The surface this binder covers is mostly helical: a patch of leucine, isoleucine, threonine and aromatic side chains, with arginines, aspartates and a histidine nearby. It belongs to a gluconate 2-dehydrogenase subunit 3 family protein from unclassified Flavobacteriaceae.

Target sequence: MKRRKAIQTITLGVGGFGLLNYCKSSPKAYHILEEKNQKLVALLTEAILPAKSEEFPTPESRMEFILNQIGGNMSEEDFEGYKQGLDTFQGLVERTFLKPYEALDYDIQNYTIQRALGHPGELGYFMRKNRQWSLRHFMTSERYMTEYLNYEFIPNRYLGCVSA

The design is an 88-residue minibinder that meets this surface with two helices and the loop between them.

Starting sequence: MKKKKKKKKKKKKKIMKEVREYAKVATKFVKRVEKEEKKFGSDFMNKEQAMDMAMSIATKELAKEFPNKKEREIIIKLVYKKLKKKFN

Backbone model:
Amino acid sequence: MKRRKAIQTITLGVGGFGLLNYCKSSPKAYHILEEKNQKLVALLTEAILPAKSEEFPTPESRMEFILNQIGGNMSEEDFEGYKQGLDTFQGLVERTFLKPYEALDYDIQNYTIQRALGHPGELGYFMRKNRQWSLRHFMTSERYMTEYLNYEFIPNRYLGCVSA
Amino acid sequence: MKKKKKKKKKKKKKIMKEVREYAKVATKFVKRVEKEEKKFGSDFMNKEQAMDMAMSIATKELAKEFPNKKEREIIIKLVYKKLKKKFN
């Protein structure tokens, strides 16, 4: 299973000459999310899709999963867009409501998430990545795979954009 | 007769004081949203959505501070009327 996934990943990269120039990539400090921002992302992703880790145990915690996606699967351009979207969201909330996100009432928190999810540009990109990672993380639970995947073989509406 | 009229007038004066205070706060909120839209072009919240949010916030604050439901409903209705007049 893992070897087939690695082969599929390599196959996706068969496009050629660009891969040779990219071979020097290693873990880089520029893909580090500051601790205060990690706390915000944790609150946002929990509000979007509660992990329910006691009921749906996963190999990684929500934030471990997200940090691994940022460090391993994100281009520099995408990471910069994500950070800019985070800064935009935080600033919009704080200037509009005169409170940080964590101090908002629950329904106002949900409203800000919903507005950001539909927004074009980096604000929307930030929130849609948070949603995407929340869902992908939740789907790494064995319980989800056994209980819900059998339910979801027909309608895409529930999990429509989950993993191709 | 006179006692009922005086009590009703005192109650109306109290209600109108609250209407003025809540309308002031709600107006400031809508203006902050308009400032963000002008500065960033965000499409995060339009004017009508800002008015709805301001009214939601006011309703919650009134519920904390004002136990009489019928009085709260009157205050909210008058605050909304002031917002509509100012921003339409």

All structures and binding outcomes here are computed, and none was measured in a laboratory. Each trial mutates the best design so far, called the reference, and is compared with it.

## Trial 1: Both helices and the loop

Problem: How does p.Phe29Leu + p.Asp43Arg + p.Met53Ile compare with the starting design?

Solution: It ranks far worse, with no reliable placement on the target. In the reference, binder Phe29 rests on target Thr96 and Phe97, binder Met53 lies against target Phe97, Ile108 and Tyr111, and the backbone of binder Asp43 hydrogen-bonds to target Arg115. Reshaped hydrophobic contacts or a positive charge near that arginine could be responsible.

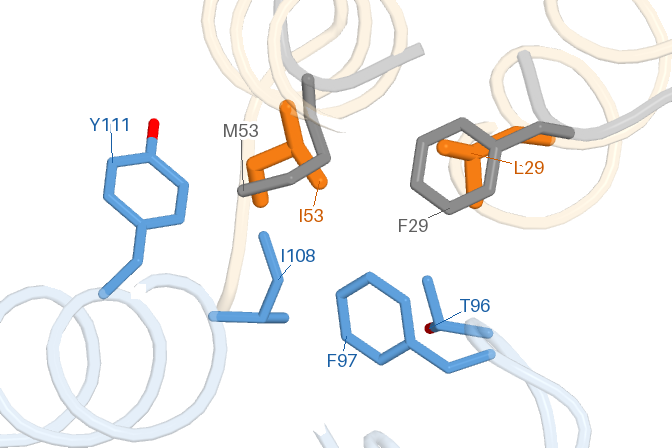
Binder mutations p.Met53Ile and p.Phe29Leu, with old side chains gray, new ones orange, and target Thr96, Phe97, Ile108 and Tyr111 blue. In every panel, a dashed line is a polar contact in that particular model; only those that persist from model to model count as bonds in the text.

## Trial 2: Positions 49 and 53

Problem: What does p.Gln49Asp + p.Met53Trp do in the second helix?

Solution: Predicted binding is far worse, and the arrangement of the complex becomes uncertain. Binder Gln49 only grazes target Tyr111 and Arg115, whereas Met53 sits on the hydrophobic patch. A rigid tryptophan may not fit where flexible methionine does, though the new aspartate could also contribute.

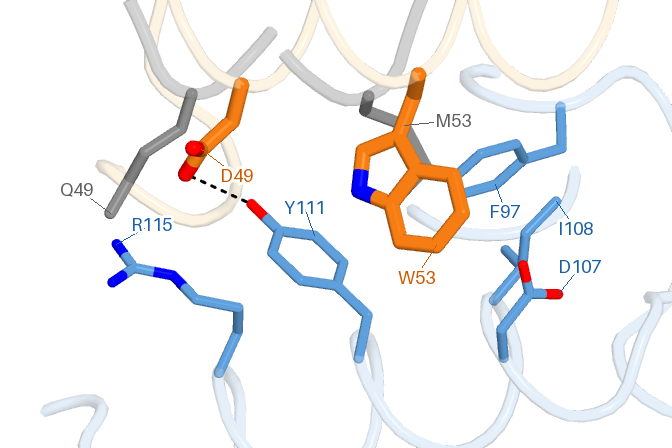
Mutations p.Met53Trp and p.Gln49Asp with target Phe97, Ile108, Tyr111 and Arg115.

## Trial 3: Positions 32, 40 and 57

Problem: How do the helices take p.Arg32Glu + p.Phe40Pro + p.Ile57Val?

Solution: The variant ranks far worse and cannot be placed convincingly. Binder Arg32 normally hydrogen-bonds to the backbone of target Thr96 and leans on target Leu98. Binder Phe40 meets target Arg95, and binder Ile57 meets target Phe97 and Ile108. A reversed charge, a helix-breaking proline and a shorter side chain are all plausible causes.

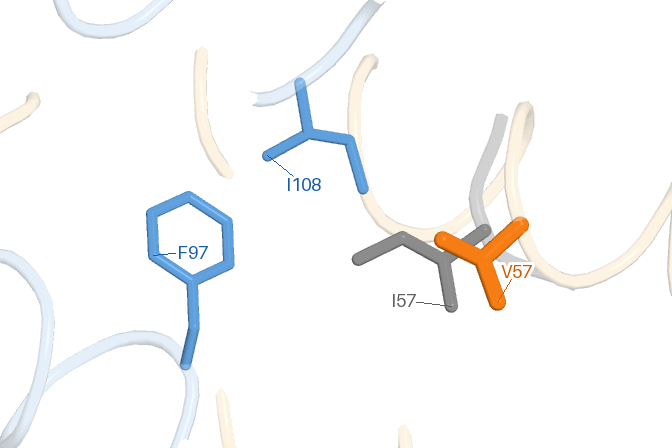
Mutation p.Ile57Val, overlaid on the reference pose, with target Phe97 and Ile108.

## Trial 4: A ring in the loop

Problem: What happens with p.Ser42Phe alone?

Solution: It ranks worse. The backbone hydrogen bond from binder Ser42 to target His119 gives way to ring packing against target His119 and Pro120, and binder Phe40 loses its contact with target Arg95. The added packing apparently does not repay those losses.

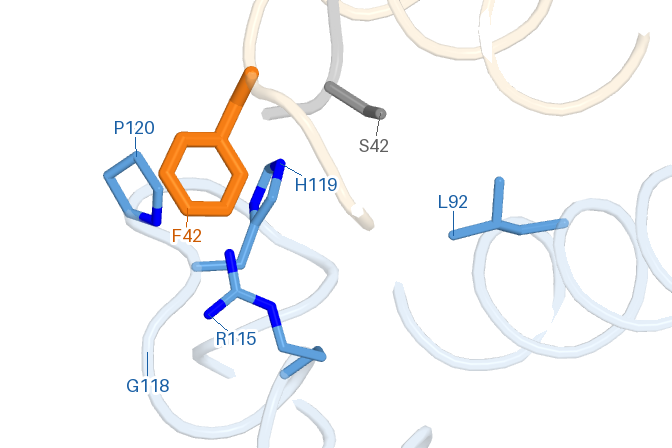
Mutation p.Ser42Phe with target Arg115, His119 and Pro120.

## Trial 5: Glutamine at position 40

Problem: How does p.Phe40Gln fare in the first helix?

Solution: The design is predicted to bind far worse, and no dependable pose emerges. A polar amide replaces the ring that lay against target Arg95, which suggests that this position prefers a hydrophobic side chain compatible with a helix.

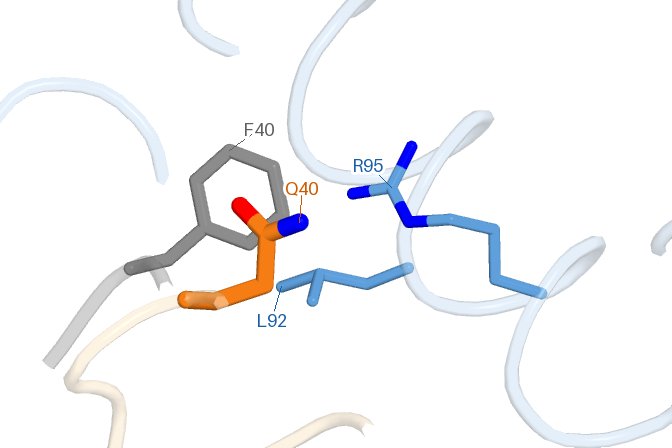
Mutation p.Phe40Gln with target Leu92 and Arg95.

## Trial 6: Positions 29, 33 and 60

Problem: What follows from the helix mutations p.Phe29Ser + p.Val33Thr + p.Lys60Glu?

Solution: The ranking is far worse, with the binding mode unresolved. Serine removes the ring that covered target Thr96 and Phe97, while binder Val33 had only brushed that threonine. Binder Lys60 formed salt bridges with target Asp105 and Asp107, which would probably repel glutamate. These effects cannot be separated here.

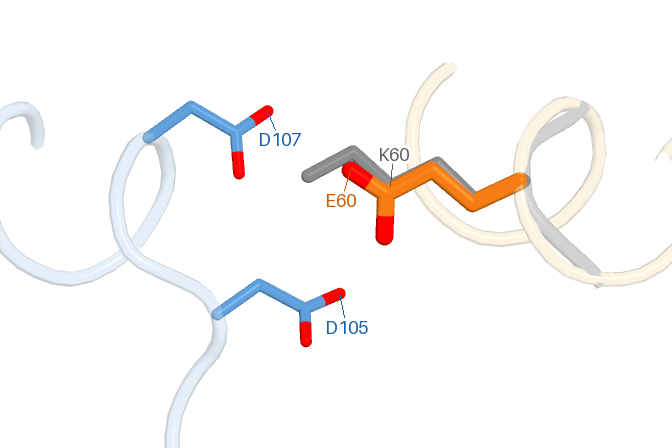
Mutation p.Lys60Glu, overlaid on the reference pose, with target Asp105 and Asp107.

## Trial 7: Two shorter side chains

Problem: Where does p.Met45Val + p.Gln49Asn rank?

Solution: Far worse than the reference, and without a trustworthy pose. From the binder loop, Met45 reaches target Tyr111, which binder Gln49 also touches lightly. Both replacements are shorter and may leave that ring uncovered.

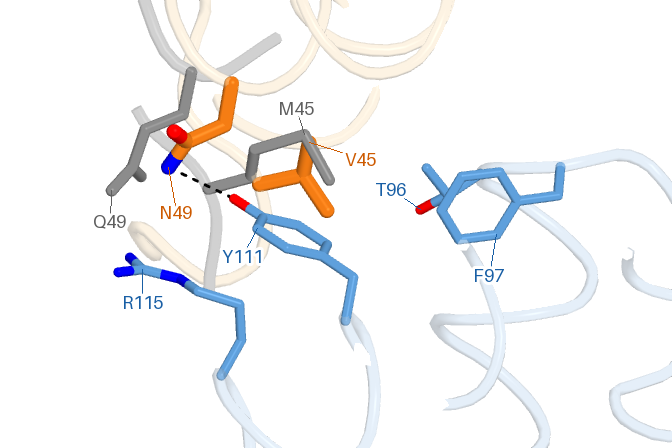
Mutations p.Met45Val and p.Gln49Asn with target Phe97, Tyr111 and Arg115.

## Trial 8: A pair of methionines

Problem: What is the effect of p.Met45Leu + p.Met53Phe, which keeps both positions hydrophobic?

Solution: This pair is predicted to bind far worse, and its position on the target is unclear. Both binder methionines touch target Tyr111. Their unbranched chains may settle around it in a way that a branch or ring cannot, although either mutation could account for the loss.

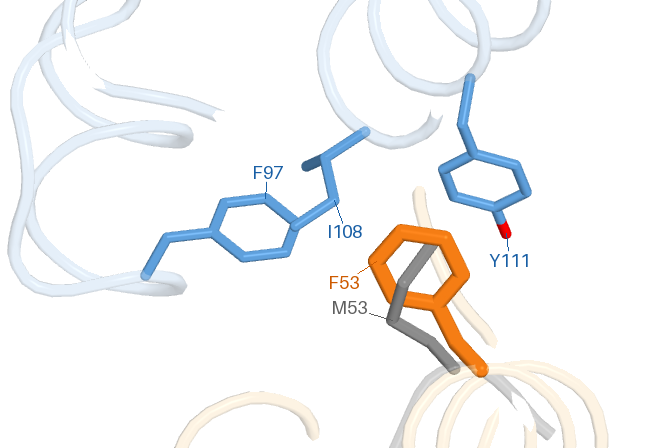
Mutation p.Met53Phe with target Phe97, Ile108 and Tyr111.

## Trial 9: Neighbors in the loop

Problem: What if p.Phe44Ile + p.Met45Trp shifts the aromatic ring along by one residue?

Solution: The result ranks far worse and yields no credible complex. Binder Phe44 nestles among target Leu92, Thr112, Arg115 and Leu123, with its backbone hydrogen-bonded to that arginine. Isoleucine may underfill this site, and tryptophan may crowd target Tyr111.

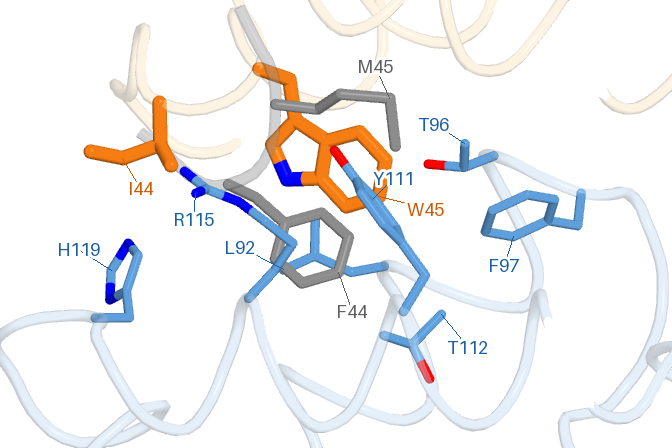
Mutations p.Phe44Ile and p.Met45Trp, overlaid on the reference pose, with target Leu92, Tyr111, Thr112 and Arg115.

## Trial 10: One added hydroxyl

Problem: Does p.Phe29Tyr make a difference in the first helix?

Solution: Yes, it ranks far worse, leaving no pose to rely on. The original ring lies against target Thr96 and Phe97, where a hydroxyl may lack room or a hydrogen-bond partner. The leucine and serine variants, though combined with other mutations, are also consistent with a close fit for phenylalanine.

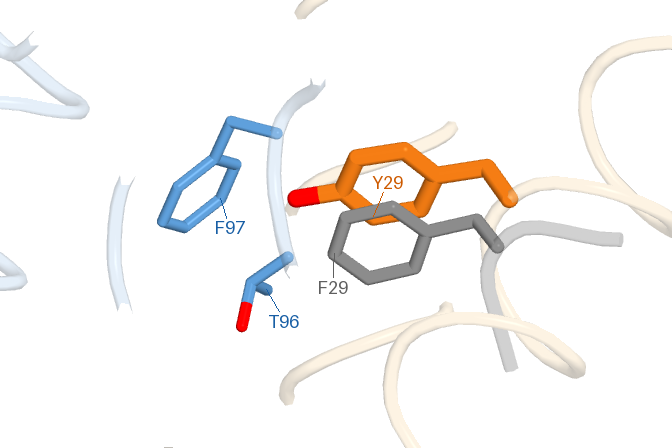
Mutation p.Phe29Tyr with target Thr96 and Phe97.

## Trial 11: Positions 25 and 57

Problem: How does p.Val25Asp + p.Ile57Leu, one mutation in each helix, compare?

Solution: It ranks better and becomes the reference. Binder Leu57 keeps the contacts with target Phe97 and Ile108, while position 25 has no lasting contact before or after. Binder Phe40 now also reaches target Leu92, and binder Lys60 leans on target Ile108. Leucine may seat the helix more comfortably, but aspartate could also help by offsetting the binder's abundant positive charge.

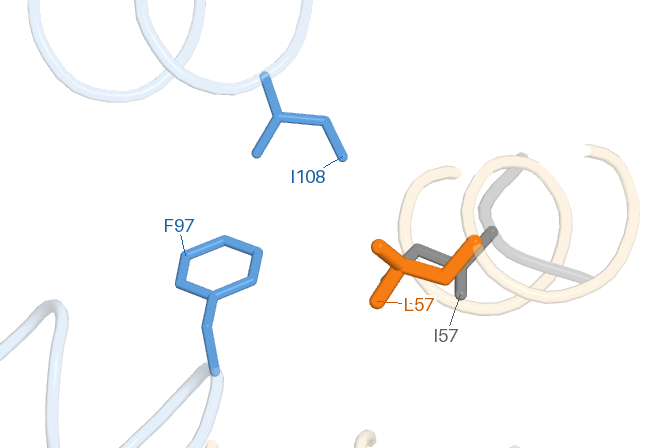
Mutation p.Ile57Leu with target Phe97 and Ile108.

## Trial 12: Positions 36 and 44

Problem: What does p.Glu36Arg + p.Phe44Ile do to the new reference?

Solution: Binding is predicted to be far worse, with no well-defined pose. Glu36, in the binder's first helix, lies against target Leu92 and forms a salt bridge with target Arg95. Arginine would bring like charges together there, while isoleucine again removes the loop's ring. Either could explain the drop.

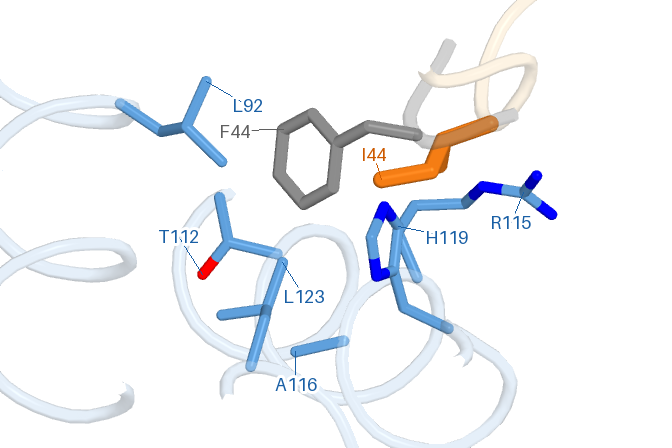
Mutation p.Phe44Ile, overlaid on the reference pose, with target Leu92, Thr112, Arg115 and Leu123.

## Trial 13: Tyrosine at position 36

Problem: And what about a neutral ring, with p.Glu36Tyr?

Solution: This ranks far worse too. Tyrosine still touches target Arg95, but the salt bridge is gone, and neither it nor binder Phe40 now packs against target Leu92. The charge pair seems to supply something that contact alone does not.

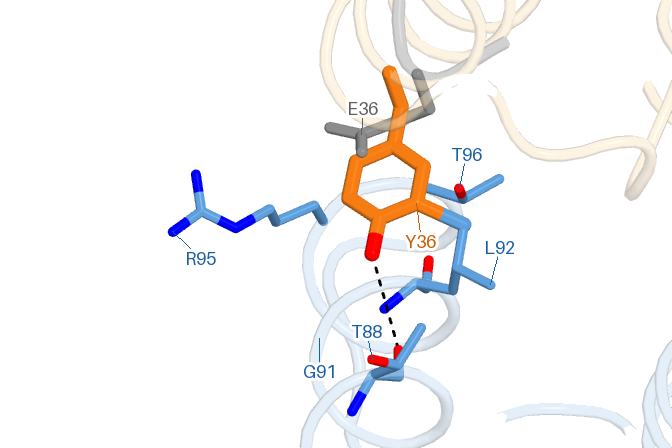
Mutation p.Glu36Tyr with target Leu92, Arg95 and Thr96.

## Trial 14: Leucine at position 40

Problem: How does the first helix respond to p.Phe40Leu?

Solution: The design is predicted to bind far better, and the mutation is carried forward. Binder Phe40 had rested on target Leu92 and Arg95, whereas Leu40 only skims target Thr88 and His119. The backbone hydrogen bond from binder Asp43 to target Arg115 also disappears. These contacts do not explain the gain. Possibly leucine relieves crowding while remaining hydrophobic, unlike glutamine, and helix-friendly, unlike proline.

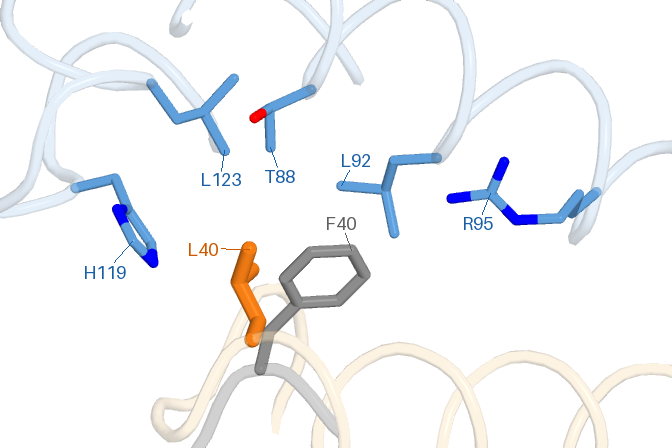
Mutation p.Phe40Leu with target Thr88, Leu92, Arg95 and His119.

## Trial 15: Positions 14, 43 and 56

Problem: What comes of p.Lys14Glu + p.Asp43Glu + p.Ser56Val?

Solution: The combination ranks better and becomes the reference. In the binder loop, Asp43 had only grazed target His119, and Glu43 now makes a backbone hydrogen bond to it. Binder position 14 still has no stable contact, and position 56 still just brushes target Asp107. The new bond may help, but no mutation can be credited alone.

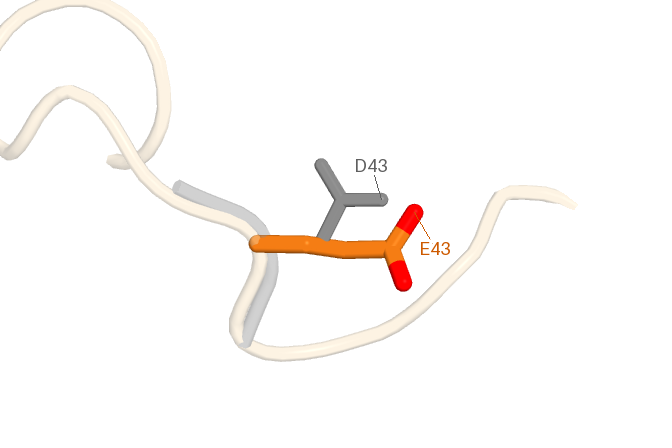
Mutation p.Asp43Glu, with no target residue close enough to be drawn.

## Trial 16: Leucine at position 44

Problem: How does p.Phe44Leu fare in the loop?

Solution: It ranks worse, so the reference stands. Leucine keeps the backbone hydrogen bond to target Arg115 and the contact with Leu92, but gives up packing against target Thr112, Arg115, Ala116 and Leu123. Binder Leu57 regains a contact with target Ile108 that had lapsed, while binder Met45 loses one it had acquired with target Phe97. The broad ring probably fills this site better.

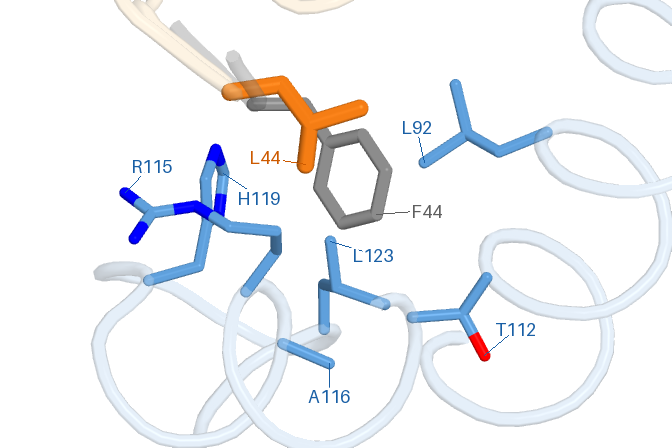
Mutation p.Phe44Leu with target Leu92, Thr112, Arg115, Ala116 and Leu123.

## What the target wants

The best design comes from trial 15 and ranks far better than the start, with a confidently predicted interface. It carries p.Lys14Glu + p.Val25Asp + p.Phe40Leu + p.Asp43Glu + p.Ser56Val + p.Ile57Leu.

Final sequence: MKKKKKKKKKKKKEIMKEVREYAKDATKFVKRVEKEEKKLGSEFMNKEQAMDMAMVLATKELAKEFPNKKEREIIIKLVYKKLKKKFN

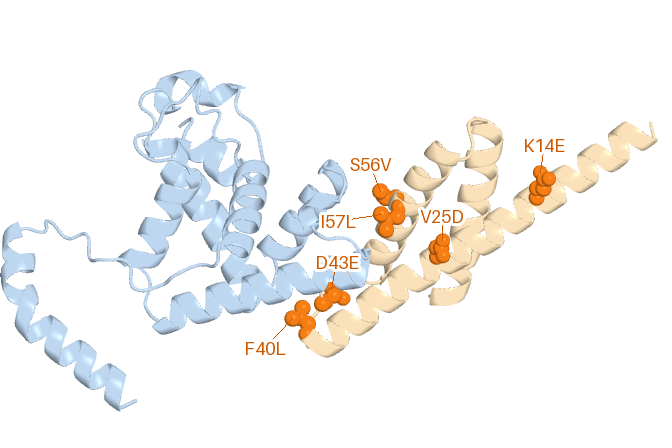
The final complex, with the target pale blue, the binder pale orange and side chains that differ from the start as orange spheres.

The predictions favor a closely fitted hydrophobic center. Binder Phe29, Met45, Met53 and Leu57 gather around target Phe97, and the flexible methionines also cover target Tyr111. Binder Phe44 supplies an aromatic ring to the site lined by target Leu92, Thr112, Arg115, Ala116 and Leu123. At binder position 40, leucine is strongly favored despite making little contact.

Around that center, the favored design pairs its charges: binder Glu36 with target Arg95, and binder Lys60 with target Asp105 and Asp107. Hydrogen bonds link binder Arg32 to target Thr96, and the binder loop to target Arg115 and His119.

Single mutations argue against tyrosine at binder positions 29 and 36, glutamine at 40, phenylalanine at 42 and leucine at 44. The predictions also disfavor reversing the paired charges or replacing the interface methionines, though that evidence comes only from combined mutations.